The target is the phage XkdN-like protein from Clostridium.

Target sequence: MAIKIEDLLKNKGILDEKISEKTKELTIKSLKENGIGDGKIIIKSLDMDTIQSAIREAKGDMYKSSIIACYKGIIEPNLKDKKLHEGYGCKTNPHGIVNHFLDPSEVKAVSDEISALSGVGRDASEVIEEIKK

Starting nanobody, numbered sequentially along the chain: QVQLQESGGGLVQAGGSLRLSCAASGSISSNNVVGWYRQAPGKQREFVAISYSKGTYYAGSVKGRFTISRDNAKNTVYLQMNSLEPEDTAVYYCNVARGLIGYWGQGTQVTVSA

Co-folded model of the target and the binder:
């Protein structure tokens, strides 16, 4: 039987939690090997408006899209800290902080994790049980 | 909506060369991030090479031996592998990113014998 309006209304608490922001811890091997903390960062999911804004800001450069996604999606360490931007000389380009501690392969990997956490690029079969035709 | 198919794998003796190809069903441009990854039995998939807007980047273990390239007119990504070592034995996967969506191929086996 199809979902009814009553099902949505009585399950609001569960549904609100289902669509809430998600976080995940990642270990960056190179940072761990170099003794920079324990190599761990915390990422969060991004809503679609934020993702679309990052893509537009990157003007079709998909590596730059990944940089912006990392900047907005990494919550620990706090990449928005102005002392950090001053220390790395990127006050006029805050997104540039990402390139100072992640190499291109790591930027790609972390961006992919942020995208996955955000539900981007999931195949229909991952979210929809068999479609009969 | 991009399907990727790798080819060119096989068995080769140490010191030999192989060229892998990855055909994409949709167009790719210089703005796309394309890459090669590999997974050996019992290990996690590891980065090999990427090509992006500012150039190429390689894993340290393959730098100088492997070259990523692409022919955007043919929607194809290549990996030239020279001076192969037994440690290069793995299933090799290509990846194409469009926006923040990454697409993967099915993989092609490369086996390097001593």
């Amino acid at each position: 039987m199809a979902i009814k309006i009553e099902d949505l209304l009585k399950n609001k608490g569960i549904l609100d939690e289902k669509i809430s922001e998600k976080t995940k811890e990642l270990t960056i091997k190179s940072l761990k090997e170099n003794g920079i903390g324990d190599g761990k960062i915390i990422i969060k999911s991004l809503d679609m408006d934020t993702i679309q804004s990052a893509i537009r800001e990157a003007k079709g450069d998909m590596y730059k899209s990944s940089i912006i996604a990392c900047y907005k999606g990494i919550i620990e360490p706090n990449l928005k800290d102005k002392k950090l931007h001053e220390g790395y000389g990127c006050k006029t380009n805050p997104h540039g902080i990402v390139n100072h501690f992640l190499d291109p392969s790591e930027v790609k990997a972390v961006s992919d994790e942020i995208s996955a956490l955000s539900g981007v690029g999931r195949d229909a079969s991952e979210v929809i049980e068999e479609i009969k035709k | 909506q991009v399907q990727l198919q790798e080819s060119g794998g096989g068995l080769v003796q140490a010191g030999g060369s192989l060229r892998l190809s990855c055909a994409a069903s949709g167009s790719i441009s210089s703005n796309n991030v394309v890459g090669w990854y590999r997974q050996a039995p019992g290990k996690q998939r590891e980065f090999v090479a990427i090509s992006y807007s500012k150039g190429t980047y390689y894993a340290g273990s393959v730098k100088g031996r492997f070259t990523i390239s692409r022919d955007n007119a043919k929607n194809t990504v290549y990996l030239q592998m020279n001076s192969l070592e037994p440690e290069d034995t793995a299933v090799y996967y290509c990846n194409v990113a469009r926006g923040l969506i990454g697409y993967w191929g099915q993989g092609t086996q490369v086996t390097v014998s001593a």

Every structure and effect reported here comes from a computer prediction, not a measurement.

## Mutant 1: I50->R/R98->M

Q: Nanobody I50, in CDR2, rests on target P104, while R98, in CDR3, only grazes target M62. Can I order I50->R/R98->M without worrying about losing binding?

A: No, predicted binding drops. The nanobody shifts: R50 hydrogen-bonds to the backbone of target K59 and G60, M98 finds no steady partner, and nanobody N31 loses its hold on target G60 through M62. A long, charged side chain may suit the P104 site poorly, but the two mutations cannot be separated. The starting design remains the template.

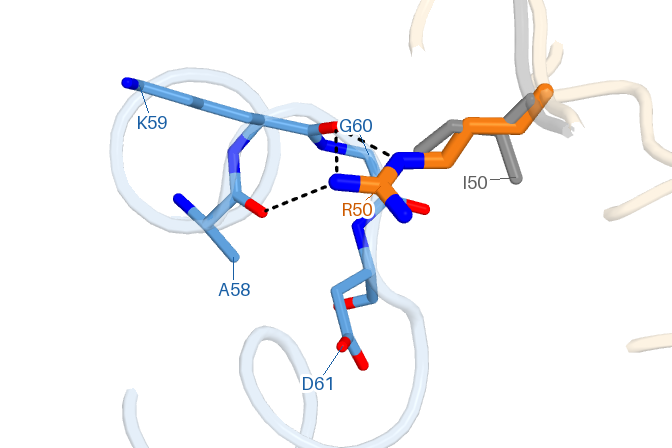
I50->R near target K59, G60 and D61, with the old binder laid onto the new pose, the old side chain gray, the new one orange and target residues blue. Only one of the repeated predictions is pictured each time, with dashes for its possible hydrogen bonds; a bond that most other predictions lack is treated as absent in the text.

## Mutant 2: L100->F

Q: CDR3 residue L100 lies against target I51, S65 and A69, and its backbone hydrogen-bonds to target S115. Before I put L100->F on the order sheet, does it hurt binding?

A: No, it is predicted to help. F100 also reaches target I55 and M62, although the hydrogen bond is lost and nanobody I101 leaves target V120. The larger ring probably fills this mostly hydrophobic pocket better. F100 joins the template.

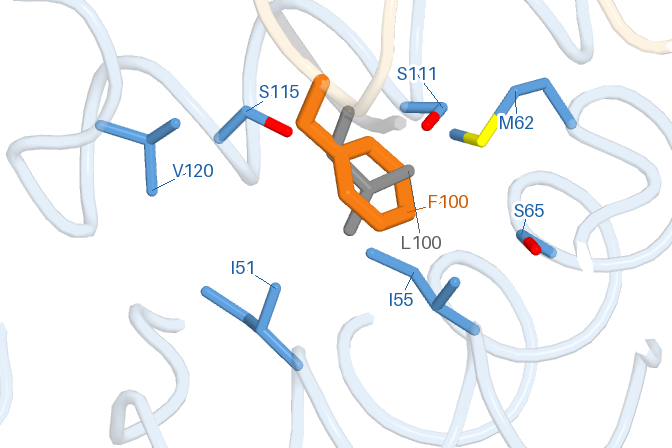
L100->F among target I51, I55, M62, S65 and S115.

## Mutant 3: S53->K/Y57->N

Q: In CDR2, S53 hydrogen-bonds to target D61, and Y57 hydrogen-bonds to target D103 while covering D103 through S105. Should I prioritize S53->K/Y57->N?

A: No, predicted binding falls sharply. The model cannot place this mutant reliably, so its contacts are unknown. Losing the broad ring at 57 is a plausible cause, though the lysine may contribute.

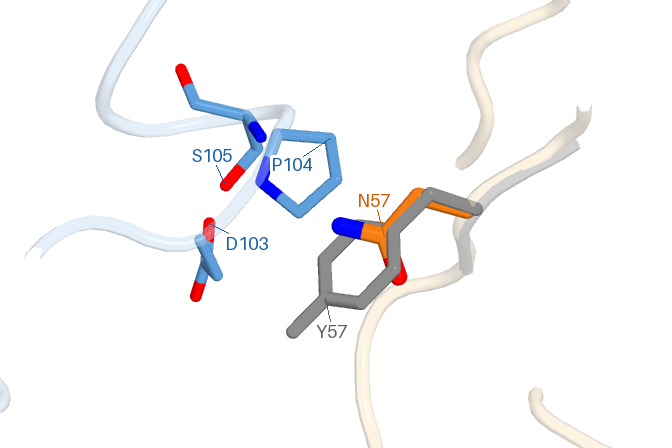
Y57->N laid onto the template's pose beside target D103, P104 and S105.

## Mutant 4: Y57->H/F100->L

Q: Nanobody Y57 covers target D103 through S105, and F100 fills the pocket around target I51, I55 and M62. Can I order Y57->H/F100->L without risking binding?

A: No, expect a large loss. H57 keeps the hydrogen bond to target D103 but no longer touches S105, and L100 lets go of target I55 and M62. Returning to leucine undoes the gain of mutant 2, and the smaller ring at 57 may add to the cost.

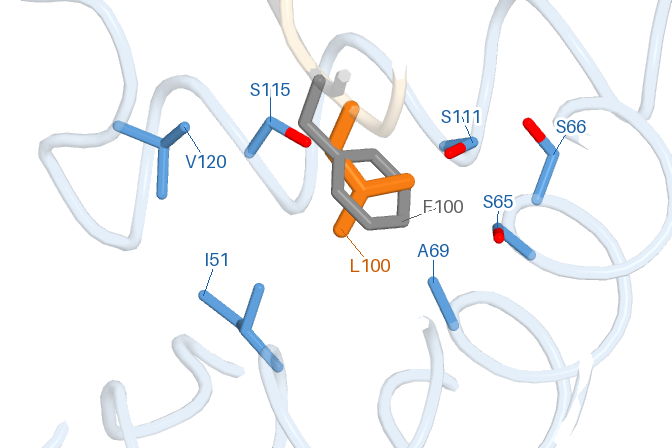
F100->L among target I51, S65, A69 and S115.

## Mutant 5: Y52->P

Q: CDR2 residue Y52 nestles against target Y63 and P104. Before I order Y52->P, tell me: does it hurt binding?

A: Yes, predicted binding suffers badly, and no trustworthy arrangement of the complex emerges. Proline removes a ring that spans two target residues, and its constrained backbone could also distort CDR2.

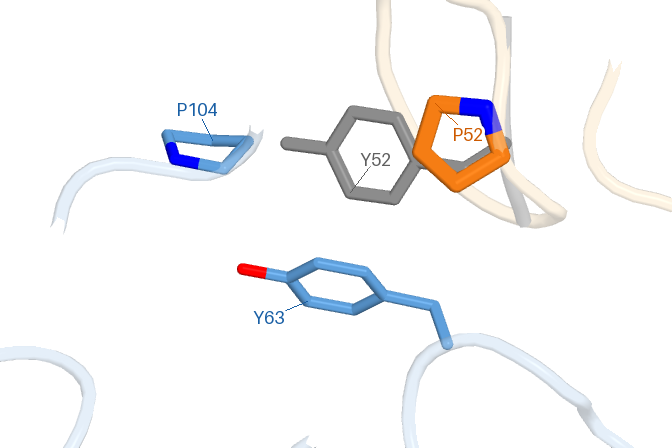
Y52->P laid onto the template's pose beside target Y63 and P104.

## Mutant 6: N31->A/F100->D

Q: CDR1 residue N31 touches target G60 and D61 and shares a backbone hydrogen bond with target M62. Nanobody F100 occupies the pocket nearby. Does N31->A/F100->D deserve priority?

A: No, computed binding falls steeply, and the nanobody's position becomes uncertain. Burying a charged aspartate among hydrophobic side chains is usually costly, which makes D100 the likelier culprit, but neither mutation is tested alone.

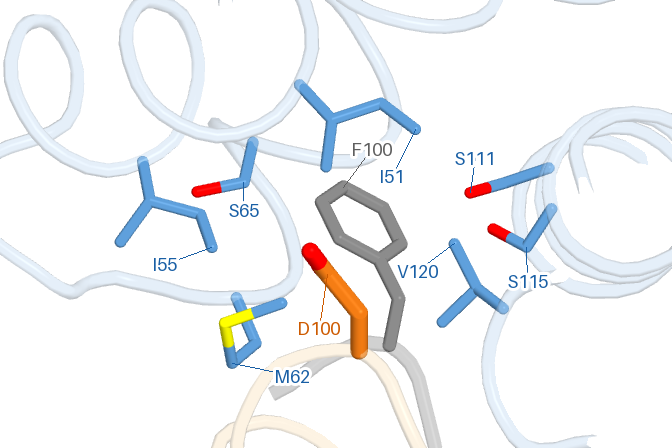
F100->D laid onto the template's pose near target I51, I55 and M62.

## Mutant 7: S29->T

Q: CDR1 residue S29 has no lasting contact with the target. Can I order S29->T without losing binding?

A: Yes, binding is expected to hold steady. T29 also stays clear of the target, so its extra methyl group presumably has nothing to act on. The template keeps serine.

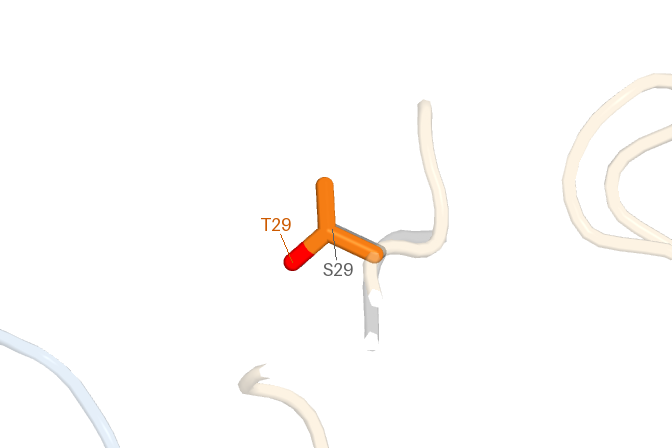
S29->T, with no target residue close enough to draw.

## Mutant 8: V33->I

Q: CDR1 residue V33 sits against target M62, Y63 and K108. Before V33->I goes on the order sheet, does it hurt binding?

A: No, the model says it helps. I33 touches the same residues, so no new partner explains the gain. One more carbon may simply make the fit snugger. I33 is carried into the template.

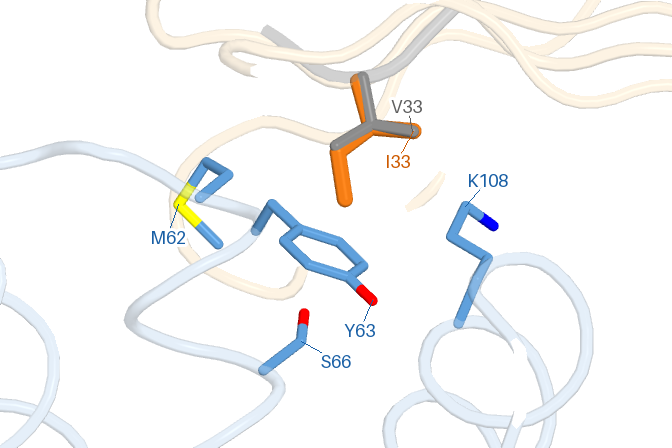
V33->I beside target M62, Y63 and K108.

## Mutant 9: Y52->F

Q: Nanobody Y52 lies on target Y63 and P104. Should I put Y52->F high on my list?

A: No, predicted binding falls a long way, and the model settles on no reliable placement. Only the hydroxyl is removed, and it has no identified hydrogen bond to the target, so the contacts do not explain the loss.

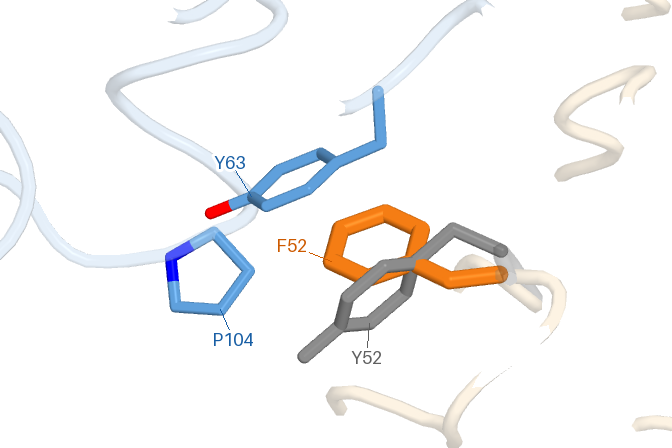
Y52->F laid onto the template's pose beside target Y63 and P104.

## Mutant 10: A97->D/G102->N

Q: In CDR3, A97 just brushes target M62 and K108, and G102 has no steady partner. Can I order A97->D/G102->N without worrying about binding?

A: Yes, predicted binding improves. D97 forms a salt bridge with target K108, and N102 hydrogen-bonds to target K108 and D112. These links seem to outweigh the nearness of D97 to the like-charged D112, along with two lost contacts: nanobody N95 with target K108, and nanobody I101 with target G121. The credit belongs to the pair, and both enter the template.

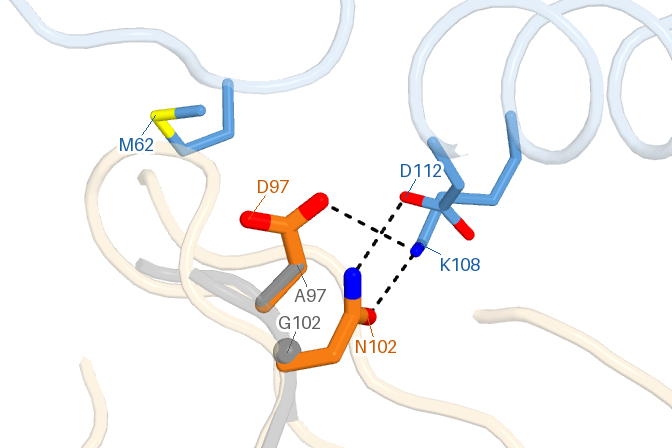
A97->D/G102->N beside target M62, K108 and D112.

## Mutant 11: Y57->F/G99->V

Q: Nanobody Y57 hydrogen-bonds to target D103 and covers D103 through S105, while G99, in CDR3, skims target I55 and M62. Before I order Y57->F/G99->V, does it hurt binding?

A: No, it is essentially neutral in the model. F57 loses the hydrogen bond but covers the same stretch, and V99 stays at the margin. Read alongside mutants 3 and 4, this suggests that a full-sized ring matters more at 57 than the hydrogen bond. Neither mutation is kept.

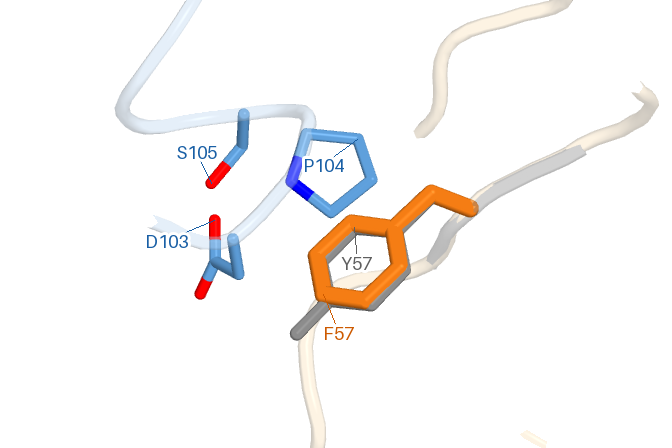
Y57->F beside target D103, P104 and S105.

## Mutant 12: Y52->F/F100->I

Q: Nanobody Y52 contacts target Y63 and P104, and F100 now touches target I51, I55, M62, S65, S66 and A69. Should I prioritize Y52->F/F100->I?

A: No, predicted binding falls. I100 gives up the pocket contacts and rests on target V120, while nanobody N95 regains its hydrogen bond to target K108. The vacated pocket is a plausible cause. F52 keeps both its partners here, but its cost in mutant 9 means it may share the blame.

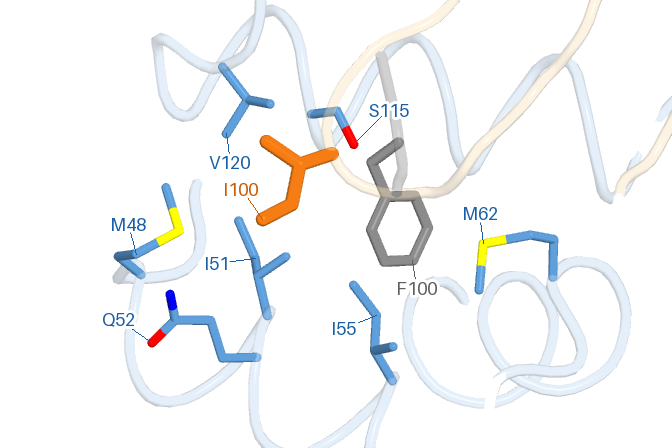
F100->I near target I51, I55, M62 and V120.

## Mutant 13: S53->G

Q: Nanobody S53 hydrogen-bonds to target D61. Can I order S53->G without giving up binding?

A: Yes, predicted binding holds steady, even though G53 makes no lasting contact. The hydrogen bond apparently adds little, perhaps because water can satisfy D61 just as well. Serine stays in the template.

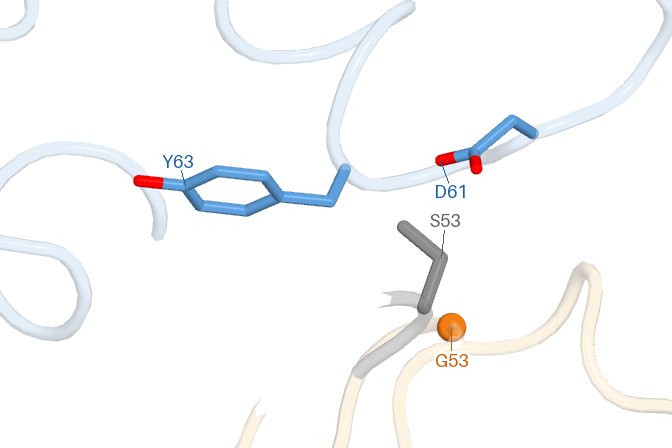
S53->G near target D61 and Y63.

## Mutant 14: Y52->E/F100->L

Q: Nanobody Y52 spans target Y63 and P104, and F100 sits in the pocket lined by target I51, I55 and M62. Before I add Y52->E/F100->L to the order, does it hurt binding?

A: Yes, modelled binding suffers severely. E52 touches only target Y63, and L100 only target V120. Nanobody Y57 also loses target D103 and S105, although N95 recovers its bond to target K108. Removing both rings probably loosens two anchoring sites at once.

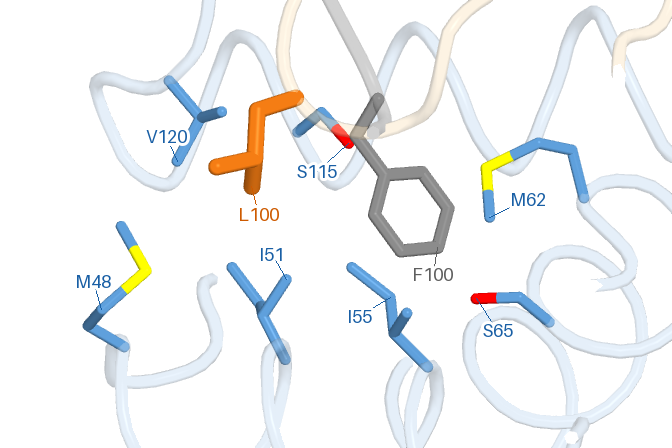
F100->L near target I51, I55, M62 and V120.

## Mutant 15: I50->L

Q: Nanobody I50 leans on target P104. Should I favor I50->L when choosing binders to make?

A: There is no particular reason to, as predicted binding is unchanged. L50 keeps target P104 and also touches K108. Either medium-sized hydrophobic side chain seems to serve, and the template retains isoleucine.

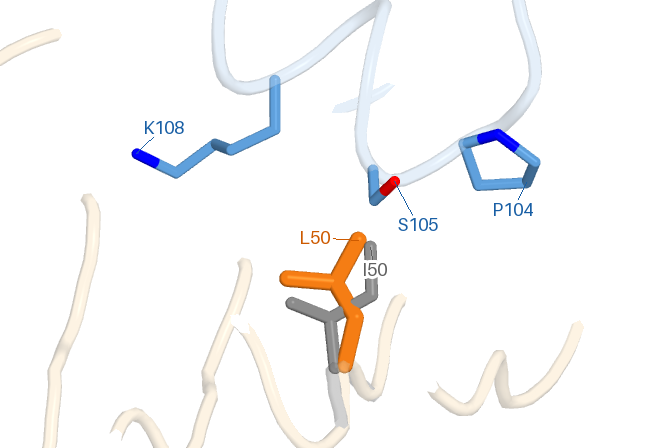
I50->L beside target P104, S105 and K108.

## Mutant 16: D97->E

Q: Nanobody D97 lies against target K108 and forms a salt bridge with it, close to target D112. Can I order D97->E without losing binding?

A: Yes, binding is expected to stay level. E97 packs less closely against K108 but keeps the salt bridge and remains near D112. The charge likely matters more than the side chain's length. The template keeps aspartate.

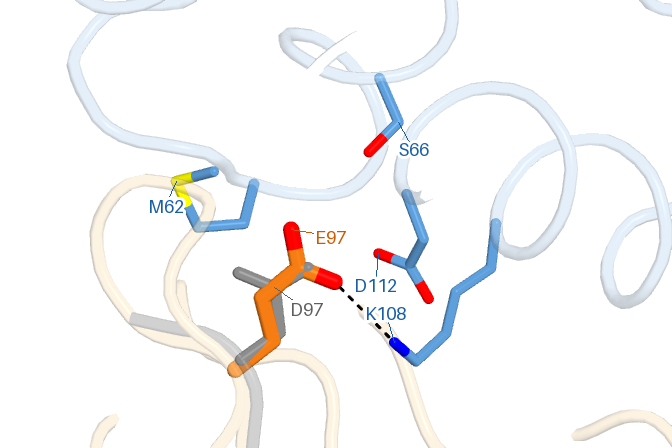
D97->E beside target K108 and D112.

## Mutant 17: N31->R

Q: Nanobody N31 rests on target G60 and D61, with its backbone hydrogen-bonded to that of target M62. Before I order N31->R, does it hurt binding?

A: No, the prediction is essentially neutral. R31 preserves those contacts and adds a hydrogen bond to the backbone of target K59. The new bond may be worth little because fixing a flexible arginine in place has its own cost. N31 is retained.

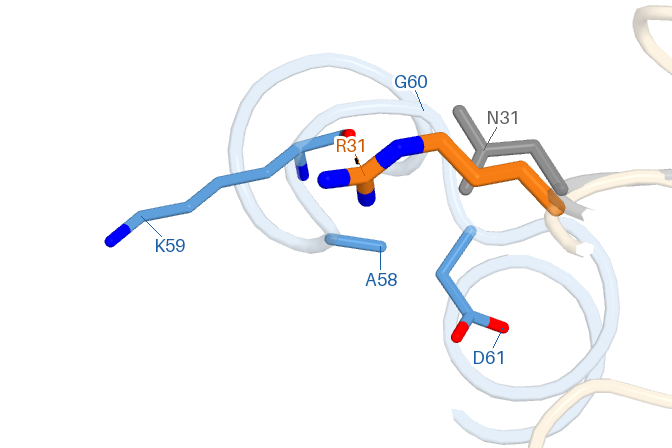
N31->R beside target K59, G60 and D61.

## The final design and what the target wants

The best design overall is mutant 10, which carries V33->I/A97->D/L100->F/G102->N and is predicted to bind far better than the starting nanobody, with a confidently modelled interface.

Final sequence: QVQLQESGGGLVQAGGSLRLSCAASGSISSNNIVGWYRQAPGKQREFVAISYSKGTYYAGSVKGRFTISRDNAKNTVYLQMNSLEPEDTAVYYCNVDRGFINYWGQGTQVTVSA

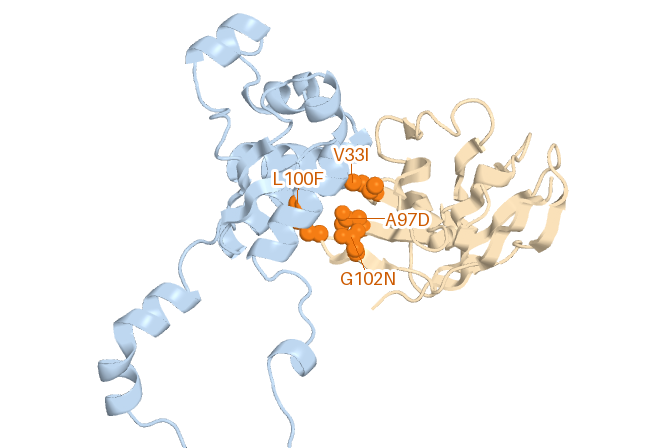
The final complex, with the target pale blue, the nanobody pale orange and the side chains that differ from the start shown as orange spheres.

The predictions favor phenylalanine at nanobody position 100, filling the pocket around target I51, I55, M62 and A69, and isoleucine at 33, against target M62, Y63 and K108. They favor tyrosine specifically at 52, on target Y63 and P104, and tyrosine or phenylalanine at 57, across target D103 through S105. Position 50 takes isoleucine or leucine against target P104. Target K108 and D112 are well matched by an acid at 97 together with asparagine at 102.

There is more freedom at nanobody position 29, at 53, whose hydrogen bond appears dispensable, and at 31, where arginine preserves the backbone link to target M62.

The predictions argue against replacing Y52, even with phenylalanine. Smaller or charged residues at 100, smaller polar ones at 57 and arginine at 50 also look best avoided, though most of that evidence comes from paired mutations.